Mutations in a nanobody modelled against a TonB C-terminal domain-containing protein

The target was a TonB C-terminal domain-containing protein from Alcaligenaceae. Its binding site comprised the exposed edge of a β-sheet and a neighbouring helical region. No experimental measurements underlie the structures or binding outcomes described here; all are predictions.

Target sequence: MIKTIATTTLLVAFLGINVAHADTDKNHEQLNQTILECAHAKLHFAYRQDNLKAHYEVLVDDKLQASDAQITHPSGEKAFDQAVIKALKDCPKYPEALRNSRFNGVFKYTR

Starting nanobody sequence: DVQLQASGGGSVQAGGSLRLSCVASQNIVDRARLGWYRQVPGSQRERVALIHDRFESYAGSVEGRFTISRDNAKNSIYLQMNNLKPEDSAVYYCRASDRGSYWGQGTQVTVSS

Modelled complex:
Amino acid sequence: MIKTIATTTLLVAFLGINVAHADTDKNHEQLNQTILECAHAKLHFAYRQDNLKAHYEVLVDDKLQASDAQITHPSGEKAFDQAVIKALKDCPKYPEALRNSRFNGVFKYTR
Amino acid sequence: DVQLQASGGGSVQAGGSLRLSCVASQNIVDRARLGWYRQVPGSQRERVALIHDRFESYAGSVEGRFTISRDNAKNSIYLQMNNLKPEDSAVYYCRASDRGSYWGQGTQVTVSS
């Protein structure tokens, strides 16, 4: 007990703190890439309508991929709605915190 | 290296409003990917709002109540928080991502019922 827990806990607690800190930082970076960089980067086209707002829902699987992405309230511009769904599905990796979970959100466009 | 200074947190009754501000030390707000995140102790930081180019995105739980904005002239990012709820209580962090990734130090928001 003490030989394993004390030594491993001291190194694991120190390494665990560092690892948990590093994992938290990685999740923030991946969240930024997944939500902002990936999805926003793929929405470069100017649309005819202004003030478009699409509500969406994403199911993230155990590989941190979008296994499903749906528009829950359309913007009124089908091309924008389809671009939002494509962007959410094309993100290469969602944050660890979202593994096997569902999240929702809104994308807005102002010309 | 870019430094972000967040402010505007505080205590407020449920239904109240707060405006968070984040000032960047360099002129990056017009091109960077910008965001506000929040964290409750024991949990990971979660996205609240993002803005880049002509696009904004929000967590579903804050949509219609929170608004992200920026002022390029003041190198500042804002989060207007209306109709606050106790579940909005957290430390709020601003973020800017350009060629690097930068975080503010956080500002505490406490909403009492």

Residues were numbered sequentially along each chain, without an antibody numbering scheme. In the starting model, the binder's CDR2 ran alongside the sheet, with Arg54, Glu56, Tyr58 and framework Gly60 pairing through their backbones with target Thr110, Lys108, Val106 and Asn104, respectively. Binder Arg33 and Ser97 engaged target Glu37 in the helical region. Each variant was made from, and compared with, the baseline, meaning the best design up to that point.

Of the starting design and the variant with Arg54 to Asn in CDR2, neither was the better predicted binder. Arginine had rested against target Tyr109 and Arg111. Asparagine kept the Tyr109 contact and the backbone pairing with target Thr110, and added a hydrogen bond to that residue's backbone. A positive charge therefore appeared unnecessary here, although the mutation was not retained.

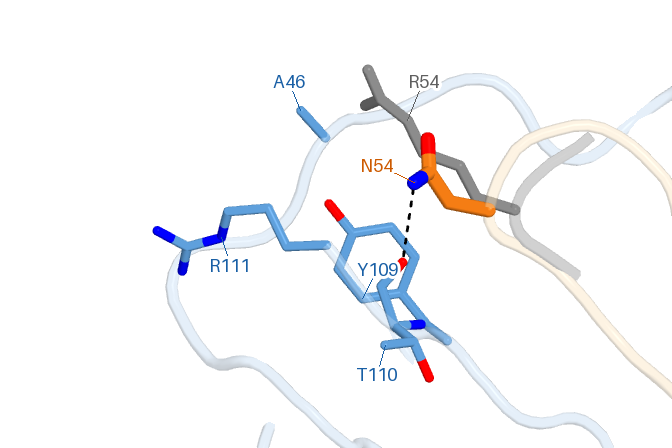
Arg54 to Asn near target Tyr109, Thr110 and Arg111, with the old side chain in gray, the new one in orange and target residues in blue. In every panel, a dashed line is a polar contact in that particular model; only those that persist from model to model count as bonds in the text.

Ser57 to Arg, also in CDR2, seemed strongly unfavorable to predicted binding. Serine had hydrogen-bonded to target His40 and lain against Phe107, whereas the variant could not be placed reliably on the target. A long, charged side chain probably lacked room between the helix and the sheet.

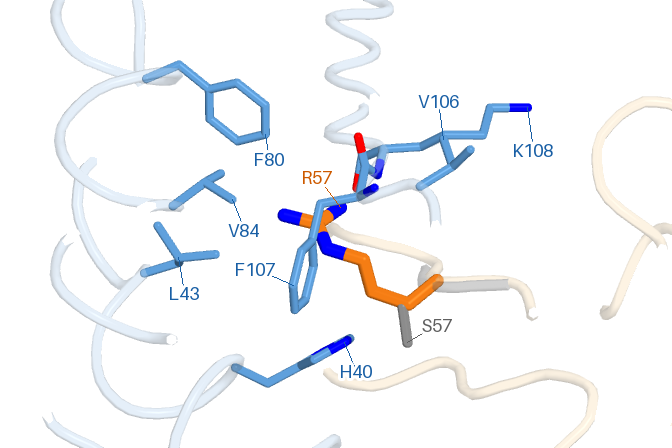
Ser57 to Arg near target His40, Phe80 and Phe107, with the variant overlaid on the earlier design's pose.

With Ser57 to Ala, predicted affinity declined from the baseline, and the binding position was again uncertain. Alanine lacks the hydroxyl that had bonded to target His40, suggesting that this position needed a polar group as well as a compact side chain. Ser57 stayed.

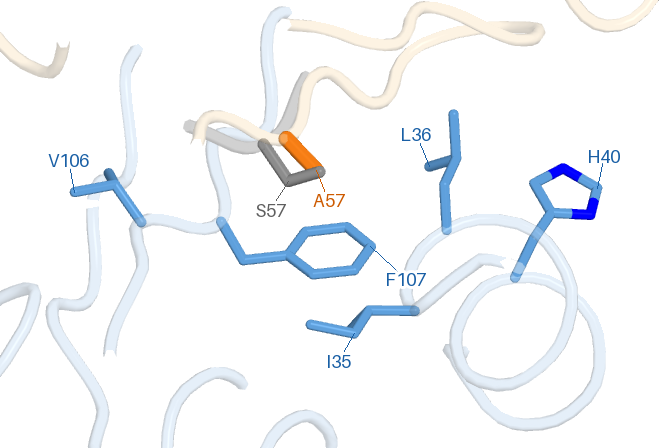
Ser57 to Ala near target Leu36, His40 and Phe107.

Between the baseline and the variant with Tyr58 to Trp in CDR2, the better predicted binder was the variant, which became the new baseline. Tyrosine had lain against target Lys108 and paired with the Val106 backbone. Tryptophan kept both interactions and also packed against target Lys53 and Val106, plausibly because its larger ring covered more of their aliphatic surface. The pose shifted, however, and binder Ser97 lost its hydrogen bond to target Glu37, so the effect was not purely local.

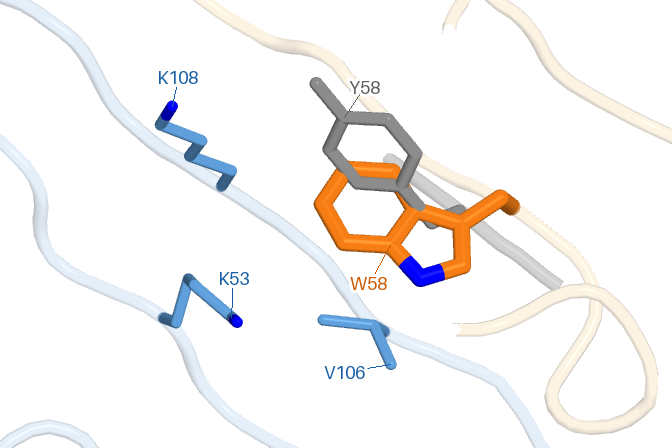
Tyr58 to Trp near target Lys53, Val106 and Lys108.

Phe55 to Tyr and Glu56 to Ile, placed together in CDR2, appeared unfavorable to modelled binding and were discarded. Tyrosine kept phenylalanine's contacts with target Leu43, Phe45, Phe80 and Tyr109 and added a hydrogen bond to the Phe45 backbone. Isoleucine preserved the backbone pairing with target Lys108, while the overall pose moved. A hydroxyl may have been costly in such a hydrophobic pocket, but neither mutation could be blamed individually.

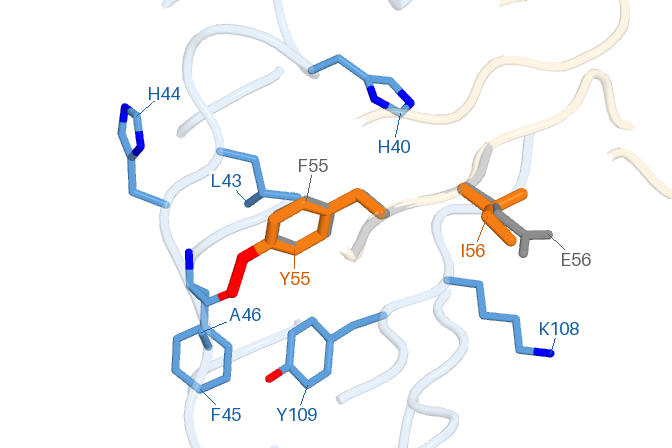
Phe55 to Tyr and Glu56 to Ile near target Leu43, Phe45, Lys108 and Tyr109.

Ser57 to Tyr brought a large decline in predicted affinity. The serine had fitted against target His40 and Phe107, and no dependable binding arrangement emerged without it. Tyrosine also carries a hydroxyl, but on a bulky ring that this space probably could not accommodate.

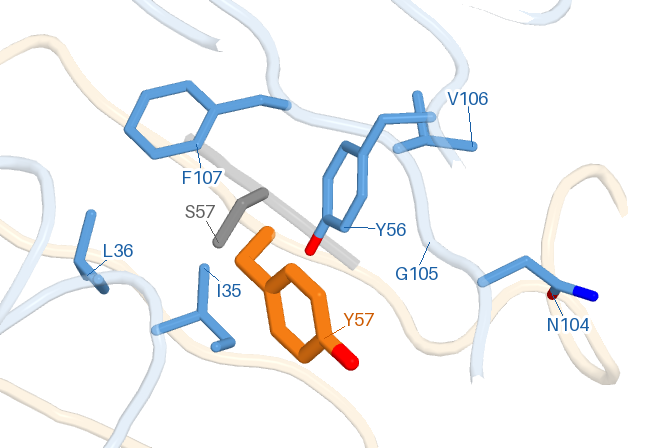
Ser57 to Tyr near target Ile35, Tyr56 and Phe107.

Of the baseline and the Arg54 to Tyr variant, the baseline was by far the better predicted binder. Arginine had contacted target Tyr109 and Arg111 and hydrogen-bonded to the backbones of Thr110 and Arg111. The variant gave no trustworthy model of the complex. Since asparagine had been tolerated, the rigid ring was a likelier cause than the loss of charge.

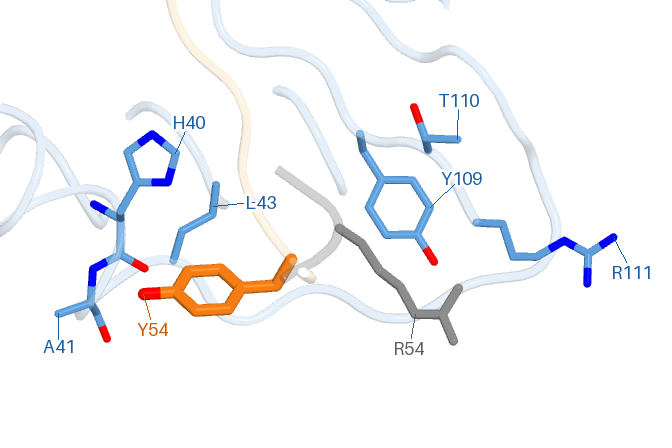
Arg54 to Tyr near target Tyr109, Thr110 and Arg111, with the variant overlaid on the earlier design's pose.

Arg54 to Glu seemed highly unfavorable to predicted binding and likewise left the pose unresolved. Unlike arginine and asparagine, glutamate cannot donate a side-chain hydrogen bond to the target backbone, and it may have been repelled by the chain's terminal carboxylate at target Arg111. The baseline kept Arg54.

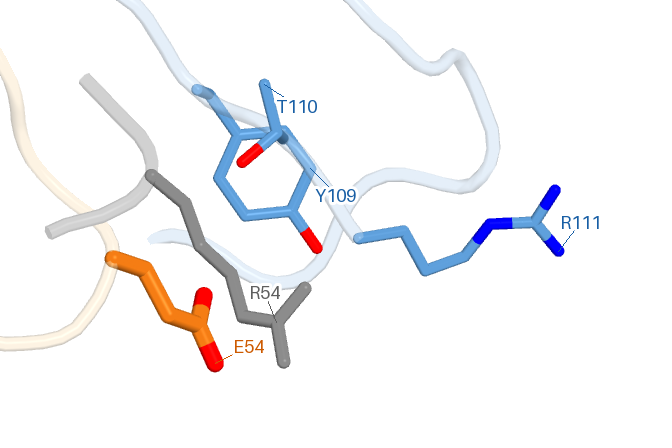
Arg54 to Glu near target Tyr109, Thr110 and Arg111.

For the CDR3 pair Arg95 to Phe and Tyr102 to Leu, computed affinity fell below the baseline. Arg95, which in this baseline formed a salt bridge with target Glu37, gave way to a ring with no persistent target contact. Position 102 had none before or after, and binder Leu50 lost its contact with target Leu36. The cause could have lain in either mutation or in an altered loop shape, and both were dropped.

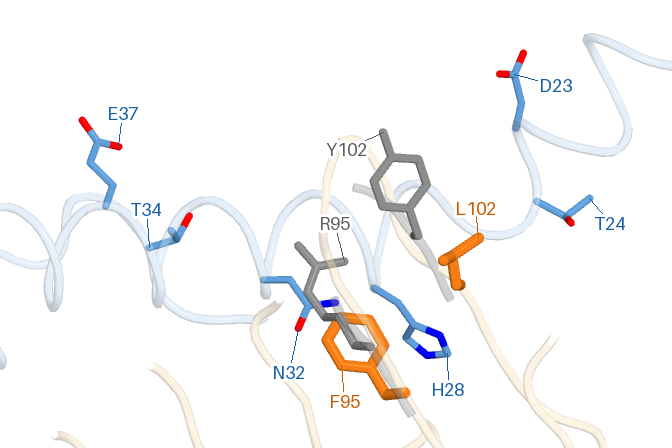
Arg95 to Phe and Tyr102 to Leu, shown with target His28, Asn32, Thr34 and Glu37.

Comparing the baseline with the variant carrying Arg33 to Tyr in CDR1, the better predicted binder was the variant, and it was carried forward. Despite its salt bridge in the starting model, arginine by now only grazed target Glu37 and His40. Tyrosine settled against both and against target Ala41 as the pose shifted. A flat ring apparently suited this helical surface better than a flexible, loosely engaged charge.

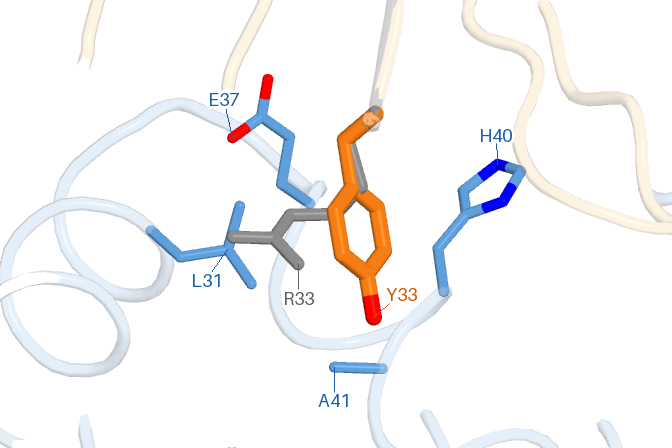
Arg33 to Tyr near target Glu37, His40 and Ala41, with the old binder overlaid on the new pose.

Ser57 to Asp and Ala59 to Ser, introduced together in CDR2, appeared favorable to predicted binding, and both entered the baseline. Position 57 exchanged its bond to target His40 for one to target Tyr56, kept touching Phe107 and gained Ile35. Position 59 remained in marginal contact with target Asn104 and Gly105. Elsewhere, binder Tyr33 gained contact with target Leu36 and binder Phe55 with target Phe107, while binder Trp58 lost its packing against target Val106. Aspartate fitted the inferred preference for a short, polar side chain, but its contribution was not isolated.

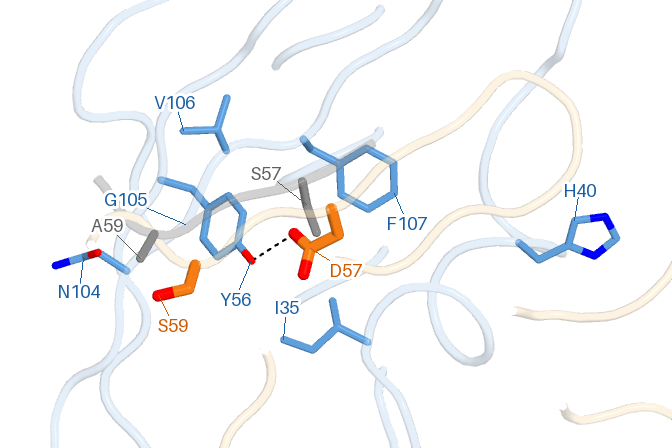
Ser57 to Asp and Ala59 to Ser near target Ile35, Tyr56, Asn104 and Phe107.

The reversal Trp58 to Tyr produced no real departure from the baseline's predicted affinity, and tryptophan stayed. Tyrosine preserved the backbone pairing with target Val106 but lost the packing against Lys108. Tryptophan's earlier advantage may have depended on its surroundings, since it had already lost its side-chain contacts with target Lys53 and Val106.

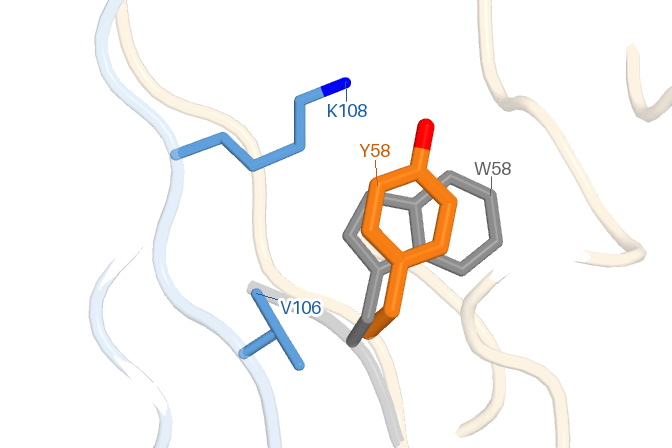
Trp58 to Tyr near target Val106 and Lys108, with the old binder overlaid on the new pose.

Of the baseline and the Arg95 to Gln variant, neither was expected to bind appreciably better. The salt bridge to target Glu37 disappeared, glutamine only brushed target Thr34, and binder Gly60 lost its backbone pairing with target Asn104. The salt bridge evidently added little at this stage, but the baseline was left unchanged.

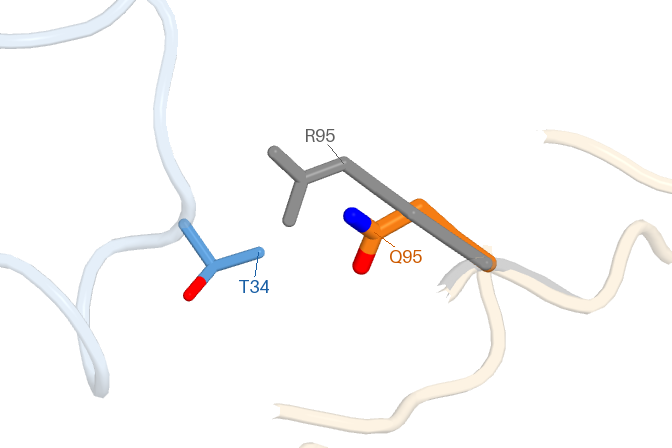
Arg95 to Gln near target Thr34, with the old binder overlaid on the new pose.

Ser97 to Gly in CDR3 seemed inconsequential for modelled binding and was not adopted. Serine had hydrogen-bonded to target Glu37, which glycine scarcely reached. That bond may have been worth little because water could satisfy the glutamate equally well.

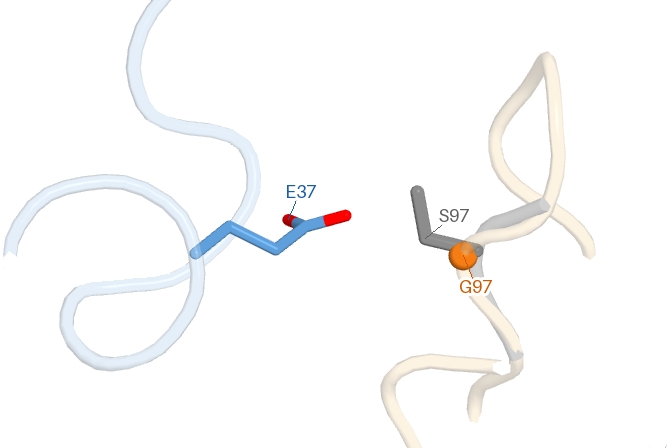
Ser97 to Gly near target Glu37, with the old binder overlaid on the new pose.

With Leu50 to Met in CDR2, predicted affinity stayed close to the baseline, which kept leucine. Both side chains touched target Leu36, with methionine trading Thr34 for Glu37. Binder Phe55 also exchanged target Phe107 for target Tyr47. Two hydrophobic residues of similar size appeared to serve about equally well.

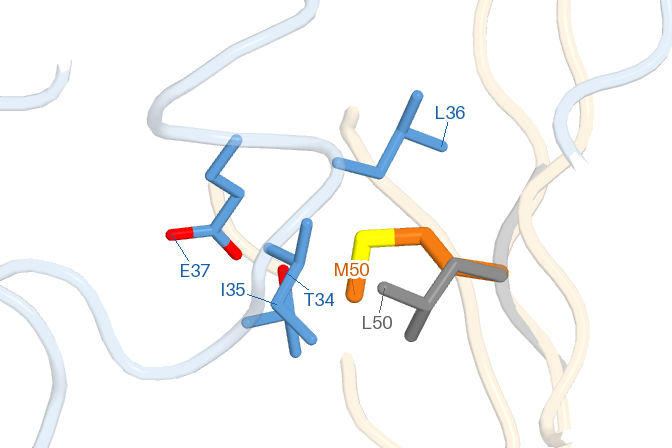
Leu50 to Met near target Thr34, Leu36 and Glu37.

Between the baseline and the Glu56 to Lys variant, the predictions favored neither, so glutamate remained. Both residues paired with target Lys108 through the backbone, which probably explained why reversing the charge mattered so little. Renewed contacts of binder Trp58 with target Lys53 and Val106 brought no evident gain.

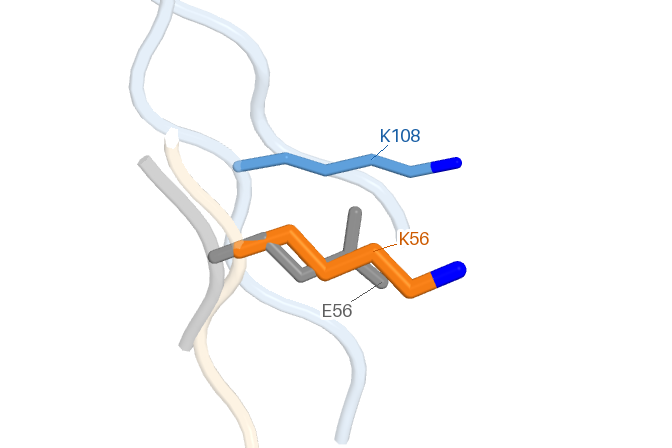
Glu56 to Lys beside target Lys108.

Arg95 to Glu appeared to have little bearing on predicted binding and was not kept. The salt bridge to target Glu37 was lost, the pose shifted, and the new side chain found no lasting partner. Together with the glutamine result, this suggested that the earlier decline with Phe95 and Leu102 need not have come from the missing salt bridge.

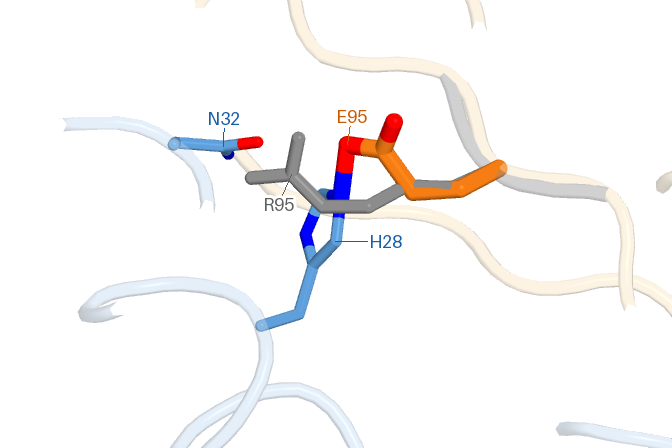
Arg95 to Glu, shown with target His28 and Asn32, with the old binder overlaid on the new pose.

Asp53 to Gly in CDR2 left computed affinity about level with the baseline and was not retained. Neither residue made sustained contact with the target, consistent with a position that contributed little directly. A new contact between binder Trp103 and target His28 made no apparent difference.

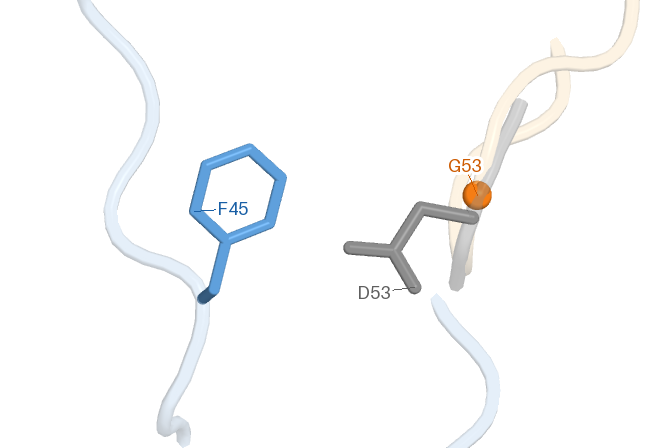
Asp53 to Gly, shown with target Phe45.

The best design overall carried Arg33 to Tyr, Ser57 to Asp, Tyr58 to Trp and Ala59 to Ser. It was predicted to bind far better than the starting nanobody, and its interface was modelled with confidence.

Final nanobody sequence: DVQLQASGGGSVQAGGSLRLSCVASQNIVDRAYLGWYRQVPGSQRERVALIHDRFEDWSGSVEGRFTISRDNAKNSIYLQMNNLKPEDSAVYYCRASDRGSYWGQGTQVTVSS

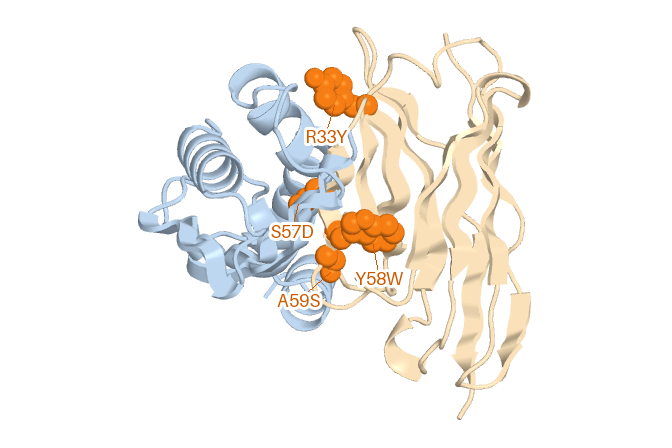
The whole final complex, with the target in pale blue, the binder in pale orange and side chains differing from the start as orange spheres.

Overall, the predictions favored a binder that paired with the target's sheet edge through the backbones of positions 54, 56, 58 and 60. Along this strand, they favored a hydrogen-bond donor such as arginine or asparagine at 54, phenylalanine at 55 among target Leu43, Phe45, Phe80, Phe107 and Tyr109, and a short polar residue at 57, best as aspartate accompanied by Ser59. At 58, tryptophan was preferred initially, though tyrosine later did about as well. Against the helix, they favored tyrosine at 33, covering target Leu36, Glu37 and His40, and accepted leucine or methionine at 50. Framework Arg47 and Glu63 bonded to target Tyr56 and Lys53, respectively, but were never varied.

The predictions most strongly disfavored arginine or tyrosine at binder position 57 and tyrosine or glutamate at 54. Alanine at 57 and the pairs Tyr55 with Ile56 and Phe95 with Leu102 also fared worse. The single mutations tried at 53, 56, 95 and 97 were tolerated, suggesting that this target depended more on backbone pairing and close side-chain fit than on the binder's polar contacts with target Glu37.